Q: The target is a sensor histidine kinase from an uncultured Clostridium sp.

Target sequence: ERVNLKLTEDIERERNIEKERREFIELLQLTEKENSMVKCKKEYVNLTNLINEIAYELKYFIEEKSINIQIDLEKDIIVEGDSNLIKKAFTNIIKNAITHTPRGEHIIIKGELHKITVENTGVIIEKNQLAKVFDAFYRVDKSRNRKTGGTGLGLYIVKTIFDKHGNIKYKMNSKENSVEFVVEF

Starting binder sequence: QHEEQIEFLAEQVEDIPPEDREEYERKLERLRREVKGASPSEGFRLLVLFAFELELYDERARRRQ

Folding the sequences together gives this model.
Amino acid sequence: ERVNLKLTEDIERERNIEKERREFIELLQLTEKENSMVKCKKEYVNLTNLINEIAYELKYFIEEKSINIQIDLEKDIIVEGDSNLIKKAFTNIIKNAITHTPRGEHIIIKGELHKITVENTGVIIEKNQLAKVFDAFYRVDKSRNRKTGGTGLGLYIVKTIFDKHGNIKYKMNSKENSVEFVVEF
Amino acid sequence: QHEEQIEFLAEQVEDIPPEDREEYERKLERLRREVKGASPSEGFRLLVLFAFELELYDERARRRQ
């Protein structure tokens, strides 16, 4: 009985990994000029609900790092987009913030009038680096600490998703002691 | 010119624990050969796919703990 339950968990885990692999392959097809037949399925998305869902799913990572998160979203921010791709983009944005926010610092998510900002404190990005943060494999921290920055694909994935939608503007801003990701629908 | 990205990924493979490293060293050697013979855009695609495989490894390794 216990062996059967553990086997079931292993099968579900492998199923989820295969799903992530397939989704990534589809995303790469979105980046190819000649393979533009893959299209976003645009629908109305409740971004307020989506972002709260993502924050809940990531709460253990936030708590593990002792990050202070503040979410200030207007009720029912409705945007047009592919709900699965939009969720993947914001998951990557928030994971990026968690990864780069020092222990005890803040992540602040604000949303109104079809504009979402994700700000994380205790981080500085130089102005000449801001244009490059969306390039595949680009890392702001060029130190030898490679395990803290992953492979440098997270914001590239965000760029790919938002560019394919065509109706979404995004940028990264540097503030005095924080960085701010801005998304406008 | 993908040499800088290949070196970066090779360093990531060296950080994999020895018991899991051989698989990714083999995949890295295949990547080097395929990128060398590929167009710039296909080489880029191959690099992104390999980087994603490393991210999947990290998730899988974390779940085994």

A: Every structure and outcome here is a computed prediction, with nothing measured in the laboratory.

Q: The first candidate combines F52E and L54I in the binder's third helix. Phe52 rests against the target's Glu20 and Phe24, while Leu54 only grazes its Thr151. What happens?

A: Predicted affinity is essentially unchanged, so the starting design remains the current lead. Glu52 still meets Phe24, Ile54 makes no lasting contact, and binder Glu53 loses its salt bridge to target Arg21. Binder Glu59 also moves away from the like-charged target Glu20, so losses and gains may cancel.

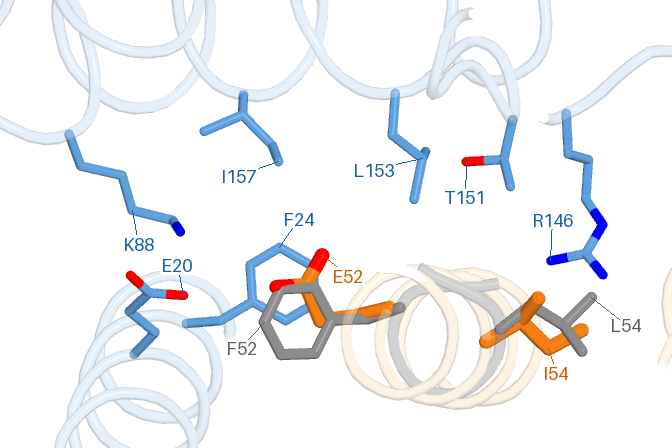
F52E and L54I near target Glu20, Phe24 and Thr151, with old side chains gray, new ones orange and target residues blue. Only one of the repeated predictions is pictured each time, with dashes for its possible hydrogen bonds; only those that persist from model to model count as bonds in the text.

Q: What about R60L? Binder Arg60 just brushes target Ile17.

A: It scores level with the current lead and is not kept. Leu60 lies against target Arg13 and Ile17, but binder Leu49 leaves target Leu28, perhaps offsetting the added packing.

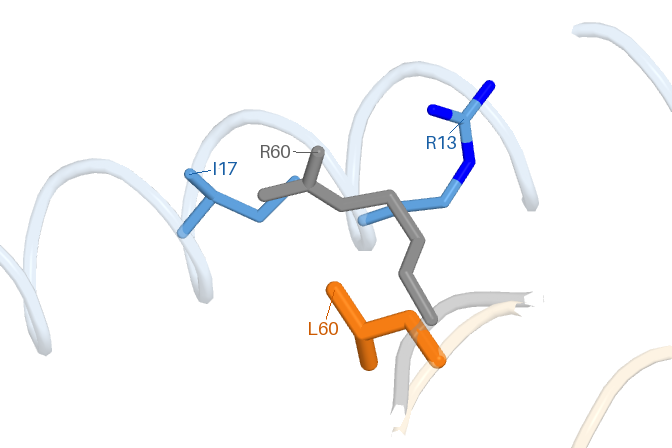
R60L with target Arg13 and Ile17, the old binder overlaid on the new pose.

Q: Next come L54F and E55N. Leu54 skims target Thr151, and Glu55 both touches and hydrogen-bonds to it.

A: Computed binding goes down, and the pair is dropped. The variant has no reliable placement on the target, so contacts cannot explain the decline or assign it to either edit.

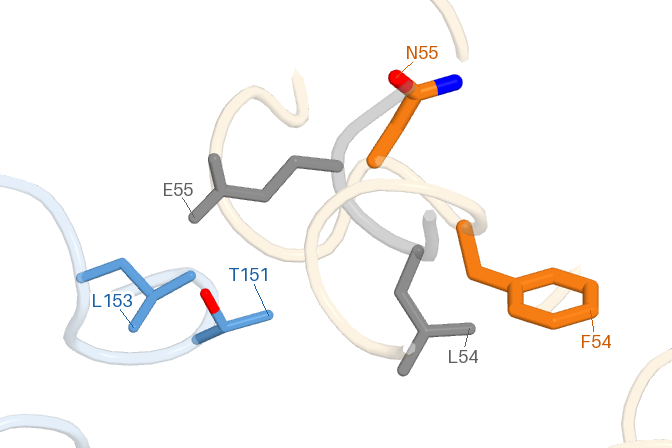
L54F and E55N near target Thr151 and Leu153, the variant overlaid on the earlier pose.

Q: How do Q5D and F44I fare? Gln5, in the binder's first helix, touches target Phe137. Phe44, in the third, sits against target Ala136 and Tyr156.

A: The modelled interaction holds steady, and neither edit is retained. Asp5 keeps Phe137, while Ile44 meets target Leu28 and Tyr156 in a shifted pose. A smaller hydrophobic side chain seems tolerable at 44, at least in this pairing.

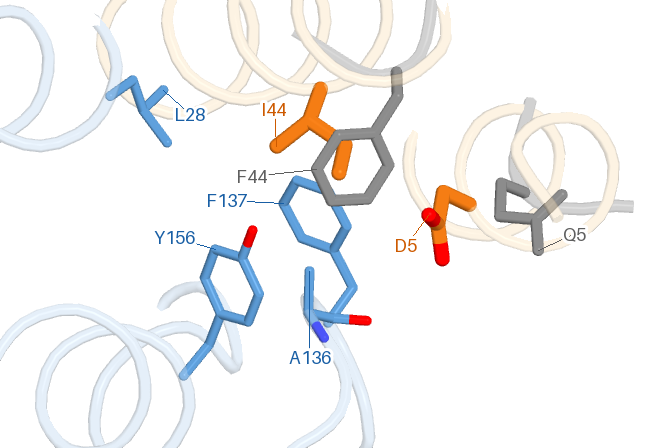
Q5D and F44I with target Leu28, Ala136, Phe137 and Tyr156.

Q: And L47H with A51F? Both original residues contact target Phe137, and Ala51 also reaches target Thr151 and Leu153.

A: Predicted affinity hardly moves, leaving the current lead in place. His47 makes only marginal contact with Phe137, and Phe51 has the same partners as the alanine. The binder shifts, perhaps to make room for the ring, and its Glu53 loses the bridge to target Arg21.

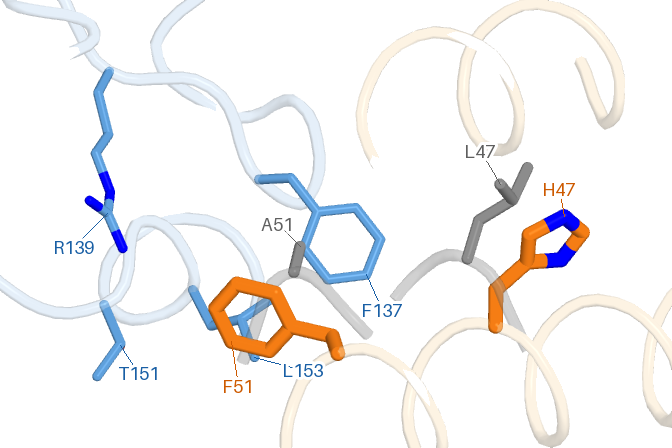
L47H and A51F with target Phe137, Thr151 and Leu153.

Q: L49D puts a charge into the third helix, where Leu49 lies against target Phe24 and Leu28. What does that do?

A: Predicted affinity increases sharply, and this becomes the current lead. Asp49 forms a salt bridge with target Arg21. The binder settles differently, bringing its Phe44 onto target Leu28 and its Val48 onto target Ile25, though Glu55 gives up its hydrogen bond to target Thr151. The charge pair probably anchors a better fit while neighboring residues cover the hydrophobic surface.

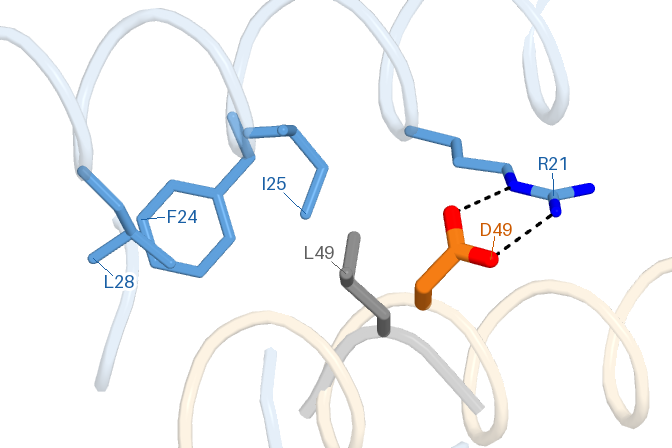
L49D with target Arg21, Phe24, Ile25 and Leu28.

Q: With Asp49 in place, what comes of L54P? Leu54 now has only a glancing contact with target Arg146.

A: The candidate scores far below the current lead and is discarded. Pro54 has no stable partner, and the pose shifts, taking binder Val48 off target Ile25 and Leu28. Proline lacks the backbone hydrogen a helix needs, so it probably distorts the main binding helix.

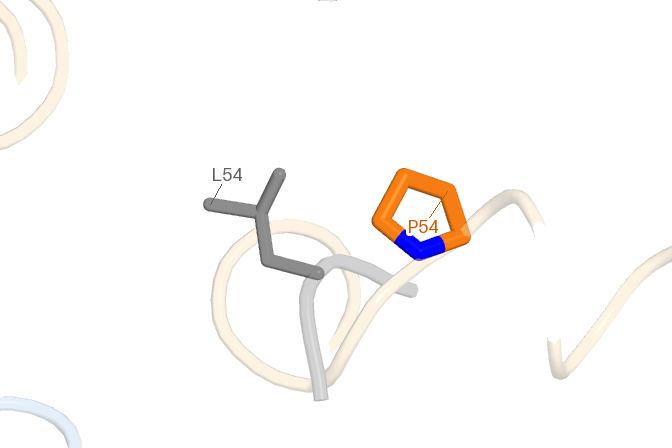
L54P, with the old binder overlaid on the new pose and no target residue near enough to draw.

Q: Consider L56F with R60M. Leu56 touches target Glu14, Ile17 and Glu18, and Arg60 now forms a salt bridge with Glu14.

A: The modelled interaction gets much weaker, so both edits are left behind. Phe56 keeps the leucine's partners, but Met60 scarcely reaches Glu14, and binder Arg45 and Val48 lose target Leu28. A bulky ring and a lost positive charge may together suit this acidic patch poorly, though their effects cannot be separated.

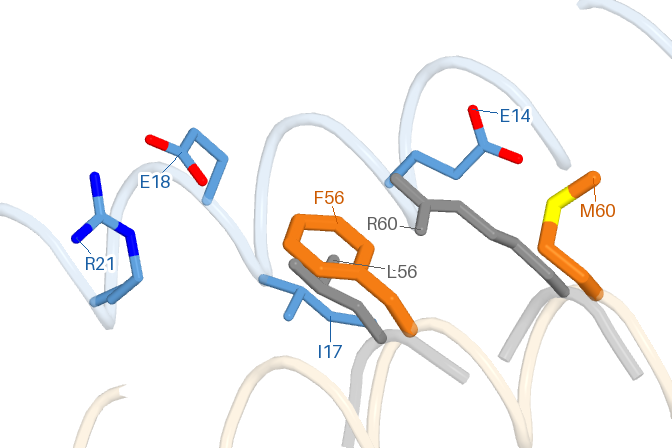
L56F and R60M with target Glu14, Ile17, Glu18 and Arg21.

Q: F8Y adds a hydroxyl in the first helix, where Phe8 contacts target Phe137 and Arg139. What is the result?

A: Computed binding goes up, and Tyr8 joins Asp49 in the current lead. It hydrogen-bonds to target Asp135 and nestles against Lys132, Phe137 and Tyr138. Binder Gln12 also gains a hydrogen bond to the backbone of Phe137. Tyrosine likely suits this loop because it offers a polar tip along with an aromatic face.

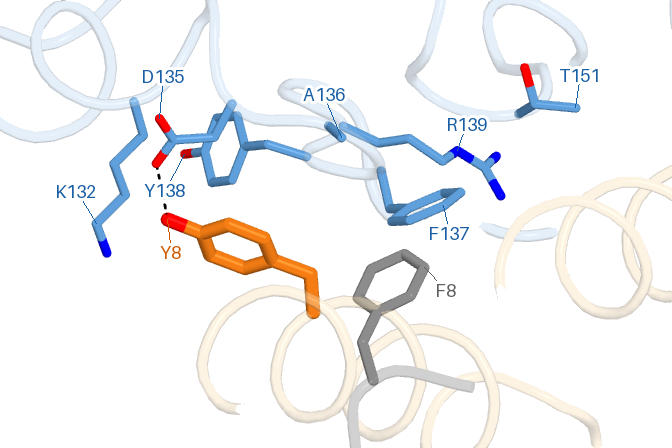
F8Y with target Lys132, Asp135, Phe137, Tyr138 and Arg139.

Q: What about S41D? Binder Ser41 is just within reach of target Glu32.

A: Predicted affinity stays about where it was, and Ser41 remains. Asp41 touches Glu32, placing like charges together. Added contact may balance the repulsion, or this peripheral spot may matter little.

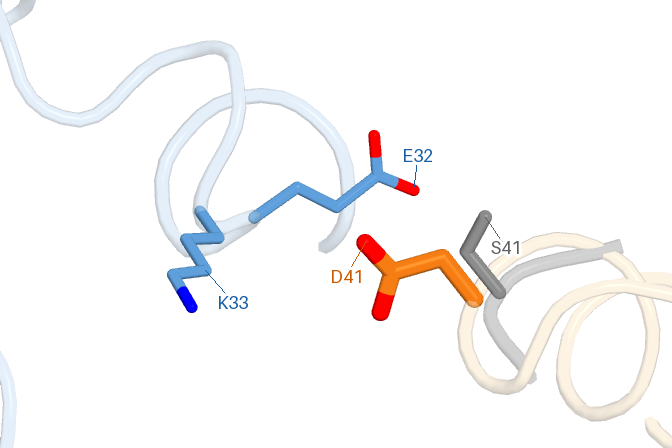
S41D with target Glu32 and Lys33.

Q: Now F52M. In the current lead, Phe52 sits among target Glu20, Arg21, Thr151 and Leu153.

A: This edit is expected to reduce affinity and is not adopted. Met52 retains only Arg21, suggesting that the ring spans a gap that methionine cannot. Glutamate was tolerated here earlier, but alongside L54I and before the pose changed with Asp49, so the ring's value may depend on that pose.

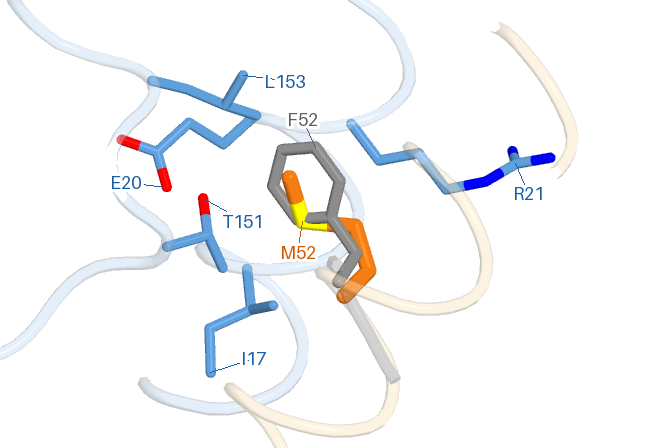
F52M with target Glu20, Arg21, Thr151 and Leu153.

Q: R60K keeps the positive charge of Arg60, which touches target Glu14 and forms a salt bridge with it. Does it matter?

A: Computed binding is much the same, and the arginine stays. Lys60 loses the bridge and only brushes Glu14, so that bridge appears dispensable. This hints that the earlier drop with L56F and R60M involved more than the broken bridge.

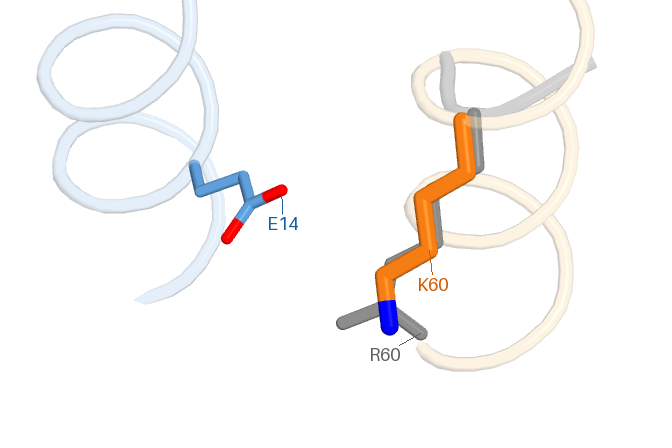
R60K with target Glu14.

Q: How about D15W with F52R? Binder Asp15 touches target Arg144, and Phe52 contacts target Glu20, Arg21, Thr151 and Leu153.

A: Predicted affinity decreases steeply, and the pair is rejected. The binder adopts a different pose, with Trp15 against target Leu58, Phe61, Lys95 and Ile98, and Arg52 grazing target Thr31. Arginine may fit poorly beside Arg21, or tryptophan may favor another hydrophobic patch, but neither is tested alone.

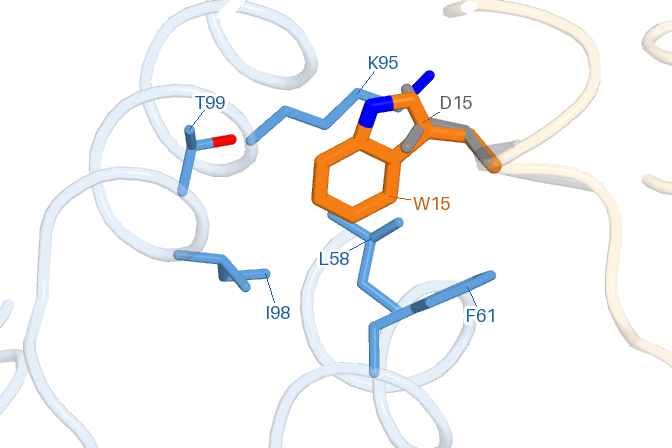
D15W with target Leu58, Phe61, Lys95 and Ile98, the old binder overlaid on the new pose.

Q: Take Q12S with L56R. Gln12 hydrogen-bonds to the backbone of target Phe137 and touches Arg139, while Leu56 lies against target Glu14 and Ile17.

A: The modelled interaction gets stronger, and both edits enter the current lead. Ser12 hydrogen-bonds to Arg139. Arg56 preserves the leucine's contacts and adds salt bridges to target Glu14 and Glu18, despite the nearby positive charge of target Arg21. Matching the acidic patch is a plausible benefit, although Ser12 may contribute too.

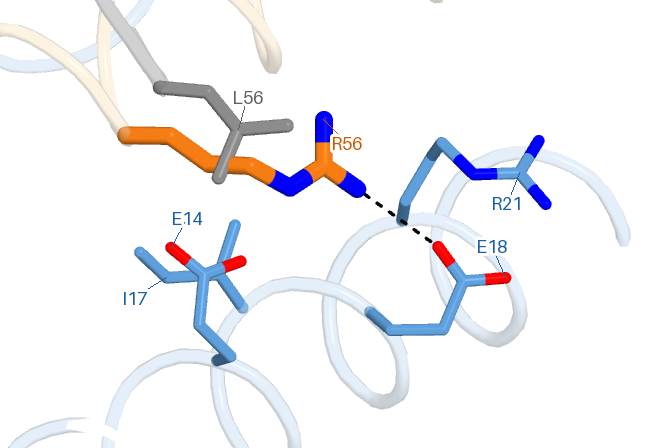
L56R with target Glu14, Ile17, Glu18 and Arg21.

Q: What follows from F44P? Binder Phe44 is surrounded by target Leu28, Ala136, Phe137 and Tyr156.

A: Computed binding goes down a long way, so Phe44 stays. Pro44 makes only faint contact with target Leu28 and Glu32. Since isoleucine was tolerated in an earlier pairing, the likely problem is too little hydrophobic reach, possibly combined with a disturbed helix.

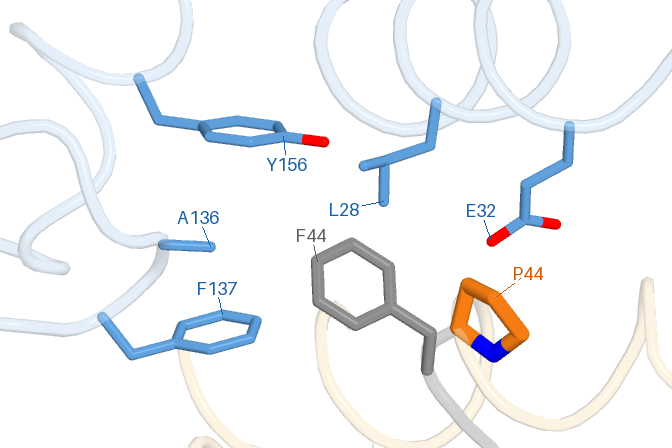
F44P with target Leu28, Glu32, Ala136, Phe137 and Tyr156.

Q: And S41T, where Ser41 lightly touches target Glu32?

A: It scores on a par with the current lead and is not carried forward. Thr41 touches Glu32 just as lightly. Together with the aspartate result, this suggests that position 41 contributes little.

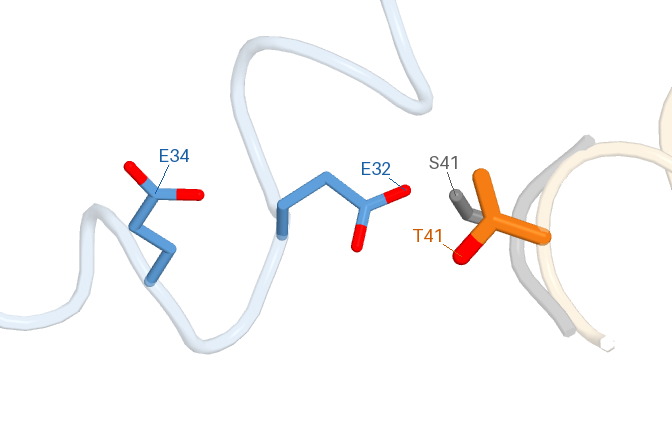
S41T with target Glu32 and Glu34.

Q: Which design comes out best overall?

A: The one carrying F8Y, Q12S, L49D and L56R. Its predicted affinity is far above that of the start, and its interface is modelled with confidence.

Final binder sequence: QHEEQIEYLAESVEDIPPEDREEYERKLERLRREVKGASPSEGFRLLVDFAFELERYDERARRRQ

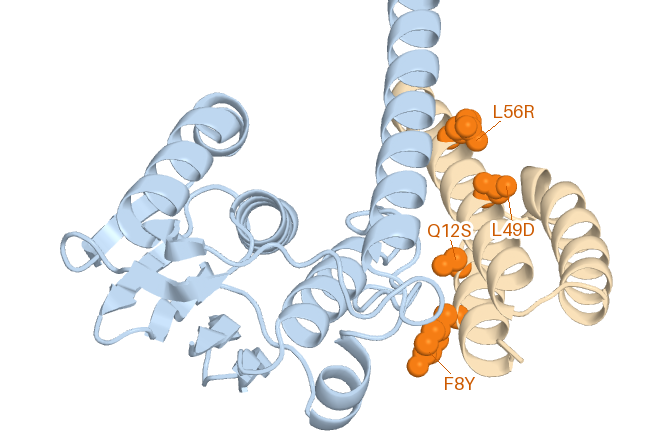
The final complex, with the target pale blue, the binder pale orange and side chains that differ from the start as orange spheres.

Q: What does this target want from a binder?

A: The predictions favor an intact third helix with a hydrophobic center. Binder Phe44, Leu47, Val48 and Ala51 gather around target Phe137, with Phe44 also reaching Leu28 and Tyr156. Position 44 seems to need a sizable hydrophobic side chain. In the final pose, position 52 is best served by phenylalanine among the residues tried, spanning target Glu20, Arg21, Thr151 and Leu153.

Beside that center, they favor complementary charges: aspartate at binder position 49 facing target Arg21, and arginine at 56 facing target Glu14 and Glu18. In the first helix, they favor tyrosine at 8, hydrogen-bonded to target Asp135, and serine at 12, hydrogen-bonded to target Arg139. The evidence for Ser12 and Arg56 applies only to the pair.

They disfavor proline at 44 or 54, methionine at 52, and the combinations L54F with E55N, L56F with R60M, and D15W with F52R. Single edits at binder positions 41 and 60 make little predicted difference.